# A nanobody against an Acidithiobacillus DUF4878 protein

The target, a DUF4878 domain-containing protein from Acidithiobacillus, or possibly one domain of it: MKSARKTVAAAAVVLALGGCSVSPNASPDASVQAYVQDLIAQDYKGLNRVLYLGPKSEYSAADYQSMDQKLEAFSRGLAAKVAAHGGLERVKILNVQKEKQDDQEVARVTFVLIGKDGKQVDVPSTLVTIHTKEGWKVNPMAS

The starting nanobody: EVQLVESGGGLVQAGGSLRLSCVASGITSRISTYAWYRQPPGNERDWVATIFLNFTEYADSVKGRFTVSRDNAKNTLYLQMNSLEPEDTATYYCWDEDRKIWGQGTLVTVSS

Backbone model:
């Protein structure tokens, strides 16, 4: 059922020599990059590491059973848009605006996807990220 | 278990705005897929908008005029309707796709 990964390798490439690889939870922009890359790659274990949905006690087992299926549906659409541009070249971060909500650090990350054809895949998007005890994660239910 | 109650419908002039609310009671599901549907008088229910997490989709007939959103703290789904047209006259229903539950509906009448 799972289709072959088409865009993961290009999007996941980090300039390693002379630098350090960045944990997906190390910063707001790292969490957004990992979130987008994992969506396109349909890597749901990776998504779980960077996705914040609030306290786990607020969800039923049925909620979690359907999560992968729903994320798969959305990721197919995004993956198709990226594939129309030859795959993902990079996630270009346009702005990171840090703020504090309810004694928690949050950051709004504005970004655009660049395809391998050098063109923008879609209009710029903004995601809210939150600093948890496990590091930065994307909170897709915040606005 | 879960009940959905719509409100905010009423009579409005063409060009006007309304905001519909859908309050979920019972066991909350912040990660359910929710949708708005509408049923014009004498017609079938038509899909209007869907929301899952921060992802939204809209029927072509309402794009740019309607916005679906949610407030998870209040367990409330919203439909902001702008630039209303007489063709938007319908009973509007909230739908929980995961649980297959409809609300009872709220009537919107747009006069010319």
């Amino acid at each position: 059922m799972k289709s072959a990964r088409k865009t993961v390798a290009a999007a996941a490439v980090v300039l390693a020599l002379g630098g350090c690889s960045v944990s997906p939870n190390a910063s707001p922009d790292a969490s957004v990059q990992a979130y987008v890359q994992d969506l396109i790659a349909q890597d749901y274990k990776g998504l779980n590491r960077v996705l914040y949905l609030g306290p786990k006690s607020e969800y039923s087992a049925a909620d979690y059973q359907s999560m992968d299926q729903k994320l798969e549906a959305f990721s197919r659409g995004l993956a198709a848009k990226v594939a129309a541009h030859g795959g993902l070249e990079r996630v270009k971060i346009l702005n990171v605006q840090k703020e504090k909500q309810d004694d928690q650090e949050v950051a709004r990350v504005t970004f655009v996807l660049i395809g391998k054809d050098g063109k923008q895949v879609d209009v710029p998007s903004t995601l809210v990220t939150i600093h948890t005890k496990e590091g930065w994660k994307v909170n897709p239910m915040a606005s | 278990e879960v009940q959905l109650v719509e409100s905010g419908g009423g009579l409005v002039q063409a060009g006007g705005s309304l905001r519909l609310s859908c309050v979920a009671s019972g066991i909350t599901s912040r990660i359910s897929t929710y949708a708005w549907y509408r049923q014009p008088p004498g017609n079938e229910r038509d899909w209007v908008a869907t929301i899952f997490l921060n992802f939204t989709e809209y029927a072509d007939s309402v794009k740019g005029r309607f916005t679906v959103s949610r407030d998870n703290a209040k367990n409330t789904l919203y439909l902001q309707m702008n630039s209303l047209e007489p063709e938007d006259t319908a009973t509007y229903y909230c739908w929980d796709e995961d649980r297959k539950i409809w609300g009872q509906g709220t009537l919107v009448t747009v006069s010319s």

The site lay on a helical stretch of the target carrying D63, M67, K70, L71 and F74, flanked by loop residues such as Y59, P140 and M141. In the starting nanobody, R30 of CDR1 made a salt bridge with target E58, and I31 lay against target Y59, D63 and M67. Binder residues 52 to 55, in CDR2, covered a largely hydrophobic surface, while D98 of CDR3 paired with target K70.

All structures and binding effects described here were computed, and none was measured. Each step was compared with the parent sequence, meaning the best design up to that point. Residues are numbered sequentially along each chain, without an antibody numbering scheme.

## CDR1 and CDR2 around target P140 and M141

Engineered into the starting nanobody, R30A and N54V loosened predicted binding. Binder R30 had paired with target E58 and leaned on M141, while N54 had rested against target L127 and P140. Alanine offers neither arginine's charge nor its reach, and valine lacks asparagine's amide. The variant could not be placed reliably on the target, so neither loss could be singled out.

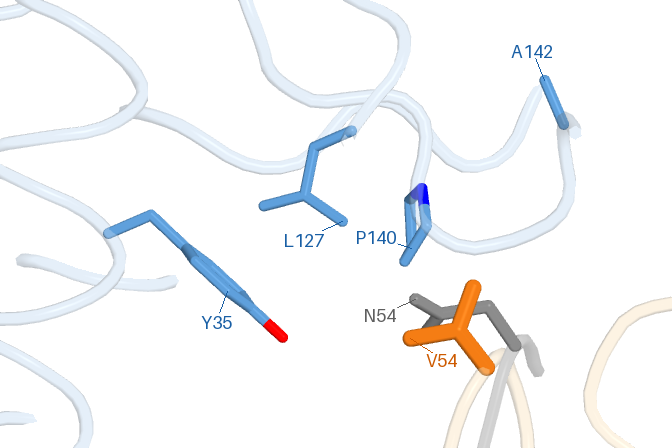
Binder N54V near target Y35, L127 and P140, with the old side chain gray, the new one orange and target residues blue. Each close-up shows one of several predicted models, with close polar atoms joined by dashes; the text follows the consensus of the predictions, so the two can differ.

Per the model, R30F, F52W and L53V probably lowered affinity. Binder F52 had sat against target M67, K70 and L71, and binder L53 against P140 and M141. No dependable pose emerged. Tryptophan may have been too bulky, valine too short, or the charge at position 30 missed.

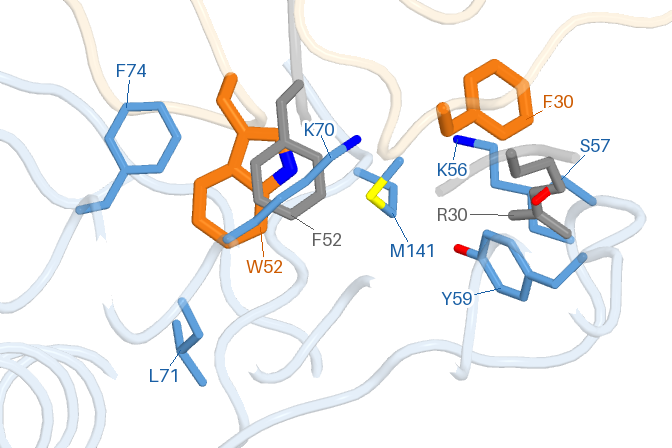
Binder R30F and F52W, with target Y59, K70, L71, F74 and M141.

Relative to the parent sequence, the combination of S29M, R30Y and D98W was predicted to bind worse. Binder S29 had only grazed target D63, but R30 and D98 had supplied the salt bridges to target E58 and K70. Trading both charges for aromatic rings was a plausible cause, although the complex was too uncertain to show it.

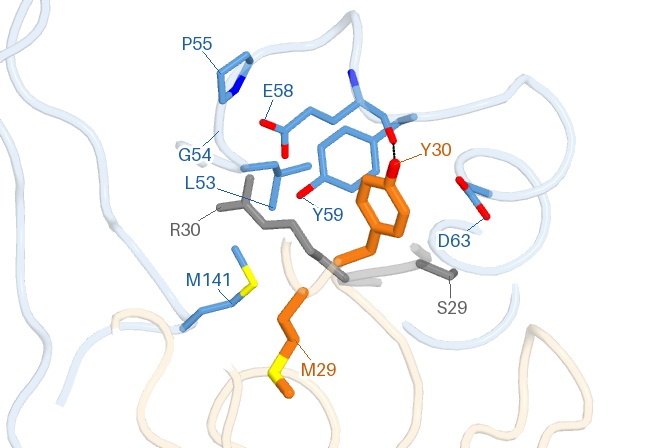
Binder R30Y and S29M, with target E58, Y59, D63 and M141.

The R30Y, I31M and F55W variant, modelled with the target, was seemingly a weaker binder. It gave up the arginine again and altered binder I31, which had lain against target Y59, D63 and M67, along with binder F55, the partner of target F74. Its position was unresolved, leaving no new contacts to explain the result.

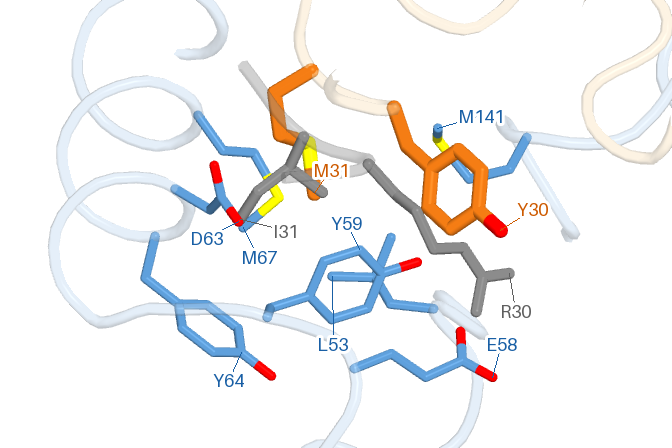
Binder I31M and R30Y, with target E58, Y59, D63, M67 and M141.

With L53V and N54I, predicted affinity was lower than that of the parent sequence. Both original side chains had touched target P140. Their replacements branch close to the backbone, which might have been awkward in a tight CDR2 turn, but there was no trustworthy pose to check this against.

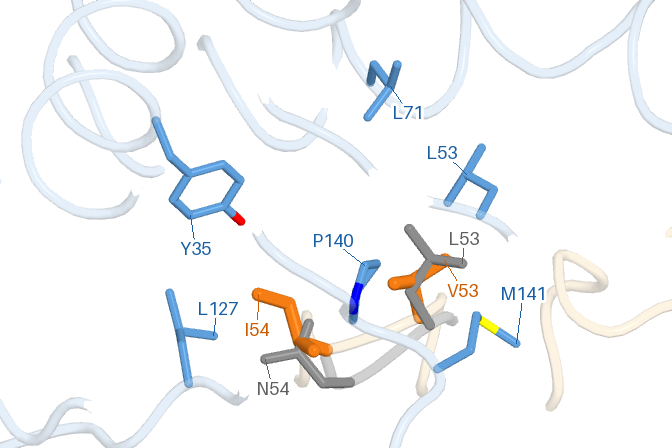
Binder N54I and L53V, with target Y35, L127, P140 and M141.

Introduced together, T28L, L53V and F55V greatly loosened binding in the prediction. Binder T28 had made no lasting contact, so suspicion fell on the valines, which shortened the side chains facing target P140, M141 and F74. Again the nanobody found no convincing position.

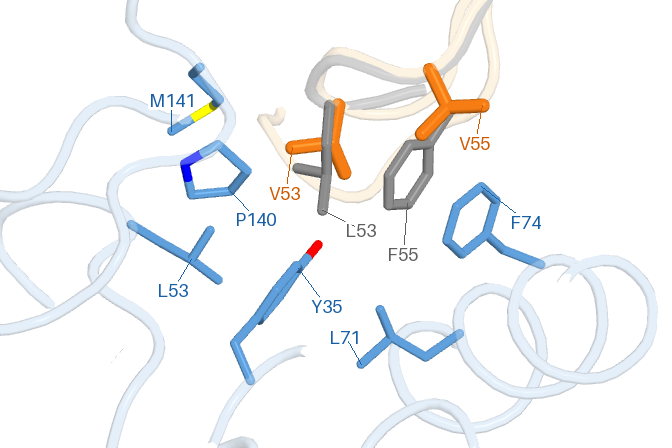
Binder L53V and F55V, laid onto the parent pose, with target L71, F74, P140 and M141.

## CDR2 beside target Y35 and F74

According to the model, S29H and N54S probably boosted affinity. Binder H29 reached target E58 and Y59 and made a backbone hydrogen bond with Y59, where serine had merely brushed D63. Binder S54 exchanged asparagine's contacts with target L127 and P140 for packing and a hydrogen bond with Y35, a natural partner for a small hydroxyl side chain.

Nearby, binder R30 gained a salt bridge to target D63, T33 a hydrogen bond to target K70, and F55 a contact with target S75, although binder I31 lost its backbone bond to K70. The benefit could not be divided between the mutations, and both entered the parent sequence.

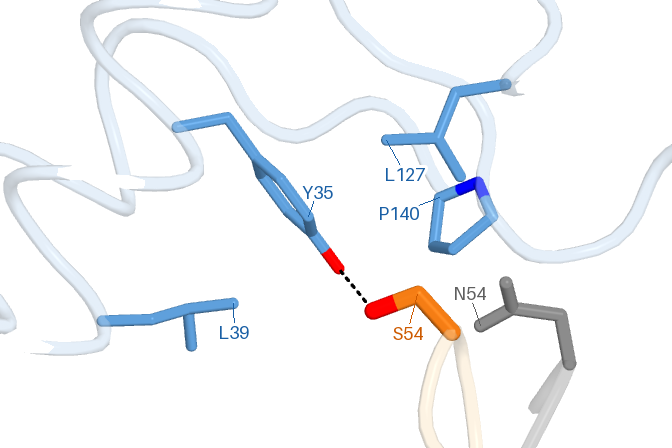
Binder N54S, with target Y35, L39, L127 and P140.

Against this new parent, the I31T, F52Y and F55W variant was expected to bind far worse. Binder F55 had nestled among target L39, L71, F74, S75 and L78, whereas tryptophan touched only F74, suggesting a pocket too tight for the larger ring. Binder Y52 hydrogen-bonded to the backbone of target M67 but lost L71, and binder T31 made a backbone bond with target K70 but lost Y59. The added hydrogen bonds apparently did not repay the lost packing.

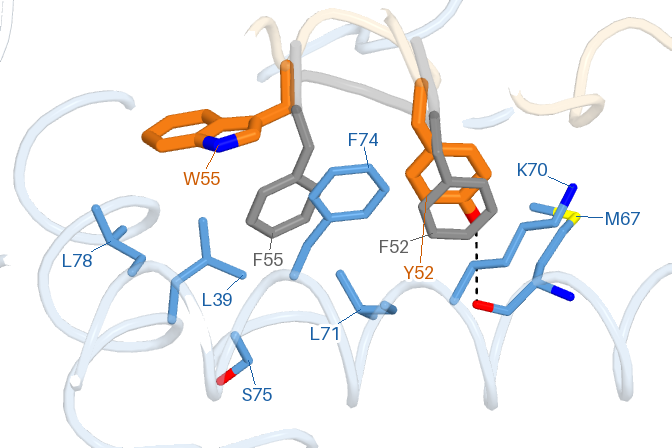
Binder F55W and F52Y, with target L39, M67, K70, L71, F74, S75 and L78.

The modelled S54N and F55L variant was seemingly a much weaker binder. The restored asparagine kept a hydrogen bond to target Y35 and added a main-chain bond with P140, so it did not lack partners. Binder L55 held target L39 and F74 but no longer reached L71, S75 or L78. An underfilled pocket was one explanation, though the reversion at 54 may also have contributed.

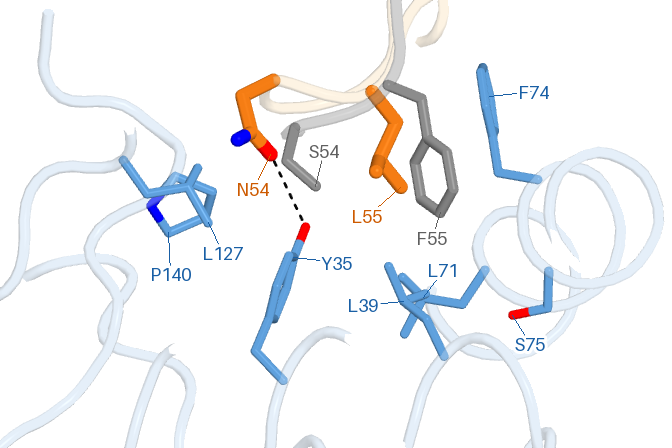
Binder F55L and S54N, with target Y35, L39, L71, F74, S75 and P140.

## The surface around target M67 and K70

With T33E and L53M, affinity was seemingly higher than the parent's in the model. Binder E33 replaced threonine's hydrogen bond to target K70 with a salt bridge and also lay against F74. Binder M53 kept leucine's contacts with target M67 and P140 and extended to L51, L71 and M141, as a long, flexible side chain can on an uneven hydrophobic surface. Either could have outweighed the new proximity of binder E57 to the like-charged target D122. Both mutations were carried forward.

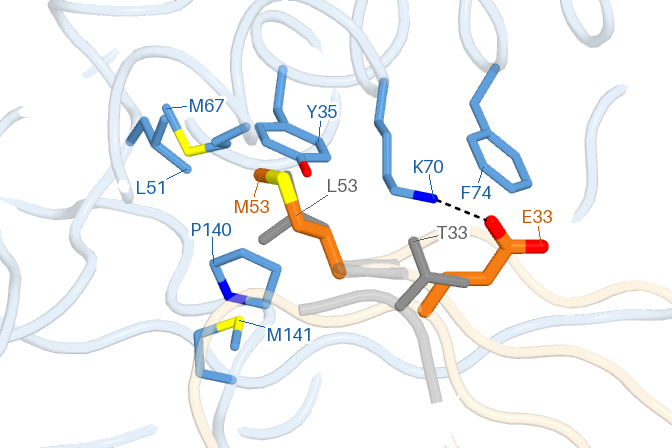
Binder L53M and T33E, with target L51, M67, K70, F74, P140 and M141.

Engineered into that parent, I31L and F52L sharply loosened predicted binding. Binder L31 added target D63 and M141 to isoleucine's contacts. Binder L52, however, retained only target K70, where phenylalanine had also covered M67, L71 and F74. The nanobody shifted, and its M53 lost target L51, suggesting that the ring at 52 had helped seat the whole loop.

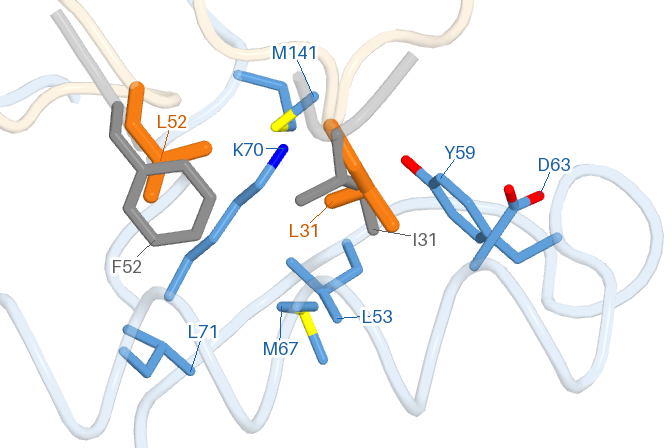
Binder I31L and F52L, with target Y59, D63, M67, K70, L71 and M141.

Per the model, F52E and F55W probably lowered affinity a great deal. The two binder phenylalanines had shared target L71 and F74. Glutamate at 52 would have put a charge against this hydrophobic surface, a cost that nearby target K70 might not offset, while tryptophan could have crowded position 55. No credible complex was available to test either idea.

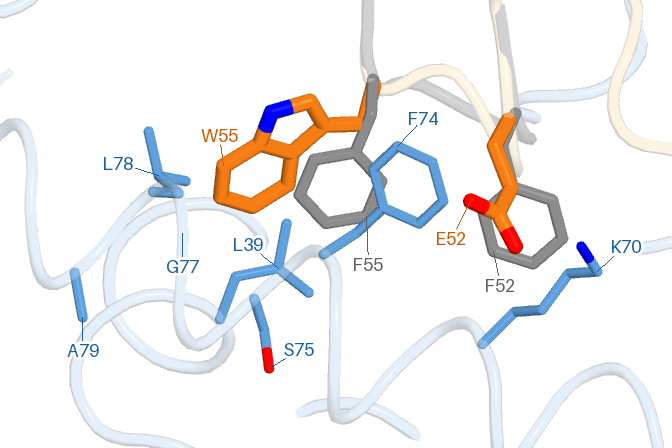
Binder F55W and F52E, laid onto the parent pose, with target L39, K70, F74, S75 and L78.

Relative to the parent sequence, the variant with I31V and D98W was predicted to bind much worse. Binder V31 kept target Y59 and M67 and picked up M141. Binder W98 rested on target S66 and M67 in place of aspartate's salt bridge to K70, and the pose moved. The lost charge pair looked the likelier cause, since position 31 had given up no partners.

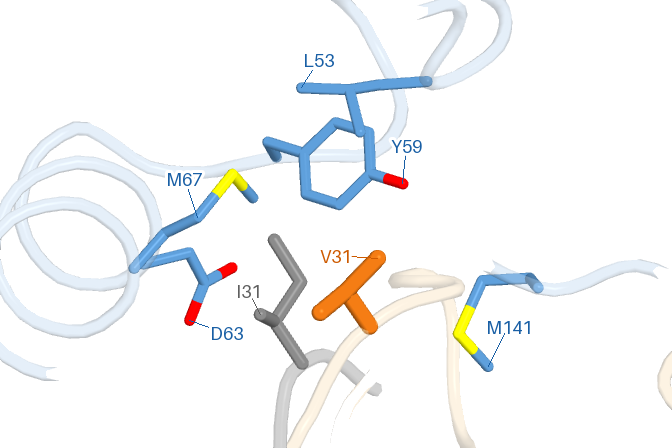
Binder I31V, with target Y59, D63, M67 and M141.

Modelled in complex, the I31L and F55L variant was seemingly a weaker binder. Binder L31 again spread onto target D63 and M141, while L55 withdrew from the pocket and touched only target F74. The predicted decline was smaller than when I31L had accompanied F52L, hinting that leucine was less tolerable at 52 than at 55.

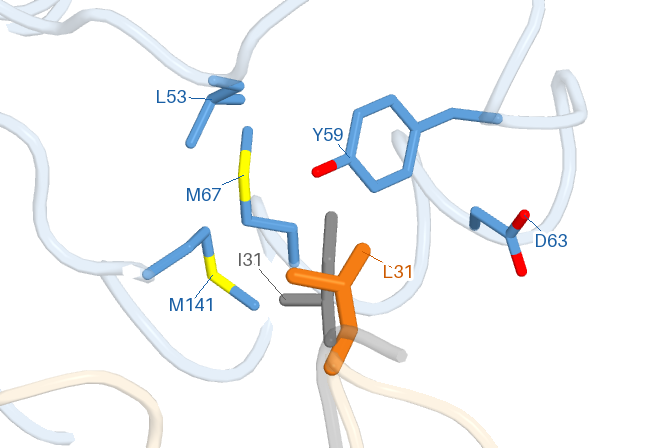
Binder I31L, with target Y59, D63, M67 and M141.

For R30G with M53D, computed affinity was far below the parent's, and the binding pose was uncertain. In this parent, binder R30 only skimmed the target, whereas M53 lay among target L51, M67, L71, P140 and M141. Burying an aspartate there would be expensive, though glycine might also have made CDR1 too flexible.

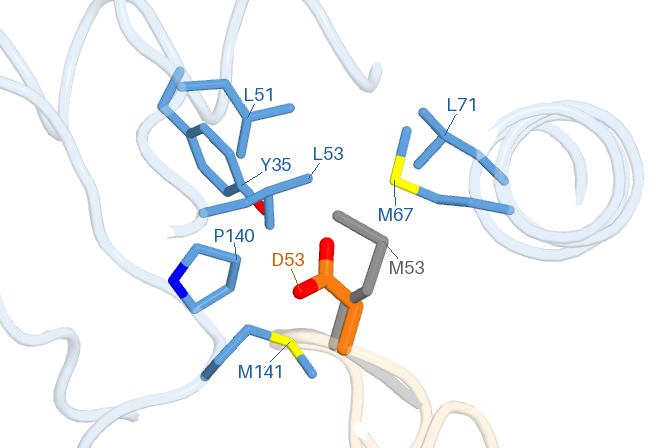
Binder M53D, laid onto the parent pose, with target L51, M67, L71, P140 and M141.

Placed in the parent sequence, R30Y and F52I greatly loosened modelled binding. Binder Y30 settled against target Y59 and M141, where arginine had made only glancing contact. But binder I52, like leucine before it, held only target K70. The pose shifted and binder E33 lost its salt bridge to K70, again consistent with a need for the flat ring at 52.

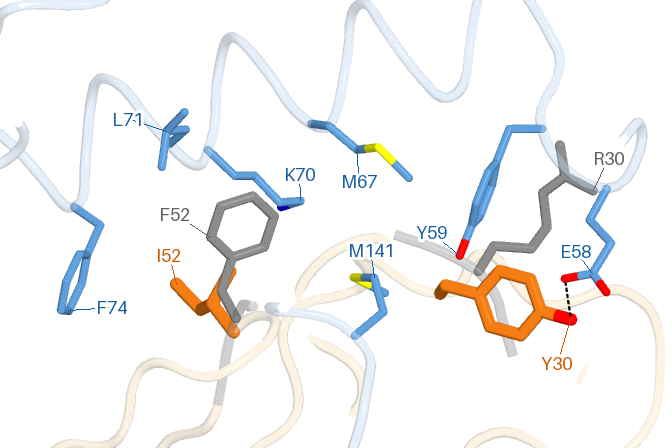
Binder R30Y and F52I, with target Y59, M67, K70, L71, F74 and M141.

## CDR1 and CDR3 near target Y59 and D63

The model indicated that S32F, E97G and D98E probably boosted affinity. Binder S32 had had no consistent partner, but phenylalanine fitted among the target's L53, Y59, D63, Y64, M67 and M141, taking over Y59 and M67 from binder I31. Binder G97 made a backbone hydrogen bond with target K70, which glutamate had scarcely touched. Binder E98 preserved the salt bridge to K70, though it came close to the like-charged target D63. Filling the largely hydrophobic hollow was an attractive explanation, but the mutations were not tested separately. All three joined the parent sequence.

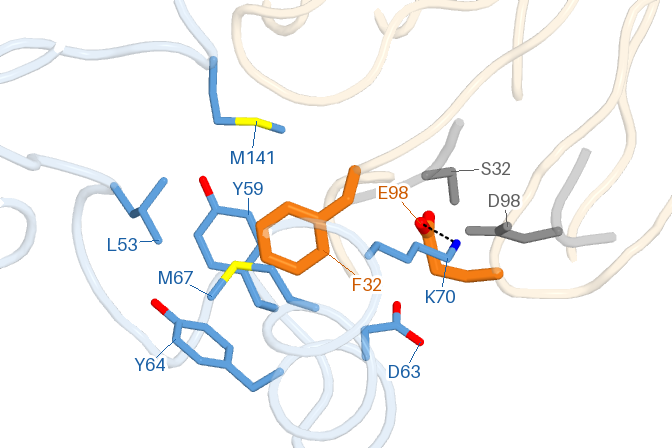
Binder S32F and D98E, with target L53, Y59, D63, Y64, M67, K70 and M141.

Compared with that parent, the H29Y, F32N and R99Y variant was predicted to bind worse. Binder N32 made no stable contact, vacating the hollow, and binder Y99 lost arginine's salt bridge to target D63. Binder Y29 moved from target E58, Y59 and S60 to A62, while R30 lost its hold on target E58. Any of these losses could have mattered.

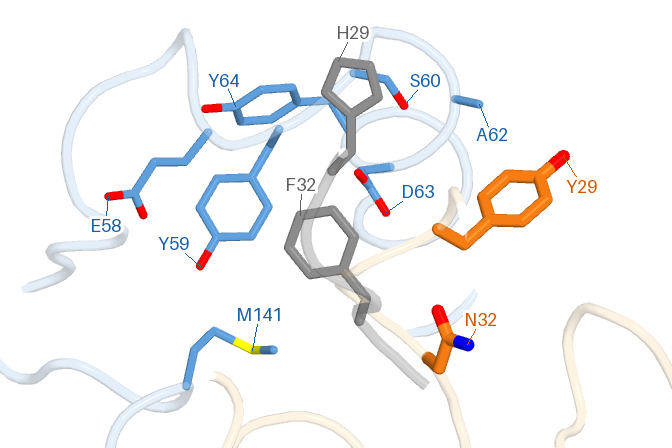
Binder F32N and H29Y, with target E58, Y59, S60, A62, D63 and Y64.

## What this target wants

The best design carried S29H, S32F, T33E, L53M, N54S, E97G and D98E. It had a confidently modelled interface and was predicted to bind far better than the starting nanobody.

Its sequence: EVQLVESGGGLVQAGGSLRLSCVASGITHRIFEYAWYRQPPGNERDWVATIFMSFTEYADSVKGRFTVSRDNAKNTLYLQMNSLEPEDTATYYCWDGERKIWGQGTLVTVSS

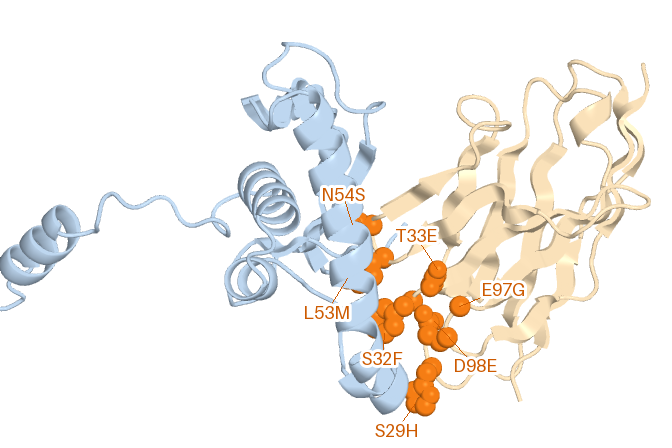
The final complex, with the target pale blue, the binder pale orange and side chains that differ from the start shown as orange spheres.

Since mutations always came in groups, the preferences at single positions remained inferences. The predictions favored a hydrophobic core of binder F52 against target M67, K70, L71 and F74, binder F55 in the pocket lined by L39 and L78, and binder F32 beside target Y59 and Y64. They also favored a long, nonpolar methionine at binder position 53, reaching target L51, P140 and M141, and a small, polar serine at 54 for target Y35.

Around this core, they favored acidic side chains at binder positions 33 and 98 for target K70, with glycine at 97 offering its backbone to the same lysine. Binder R30 and R99 answered target E58 and D63, and H29 lay along the target loop from E58 to S60.

What the predictions disfavored were variants that replaced the phenylalanines at 52 or 55, whether with larger or smaller residues, put valine or aspartate at 53, put branched hydrophobic residues at 54, or gave up the charges at 30 or 98.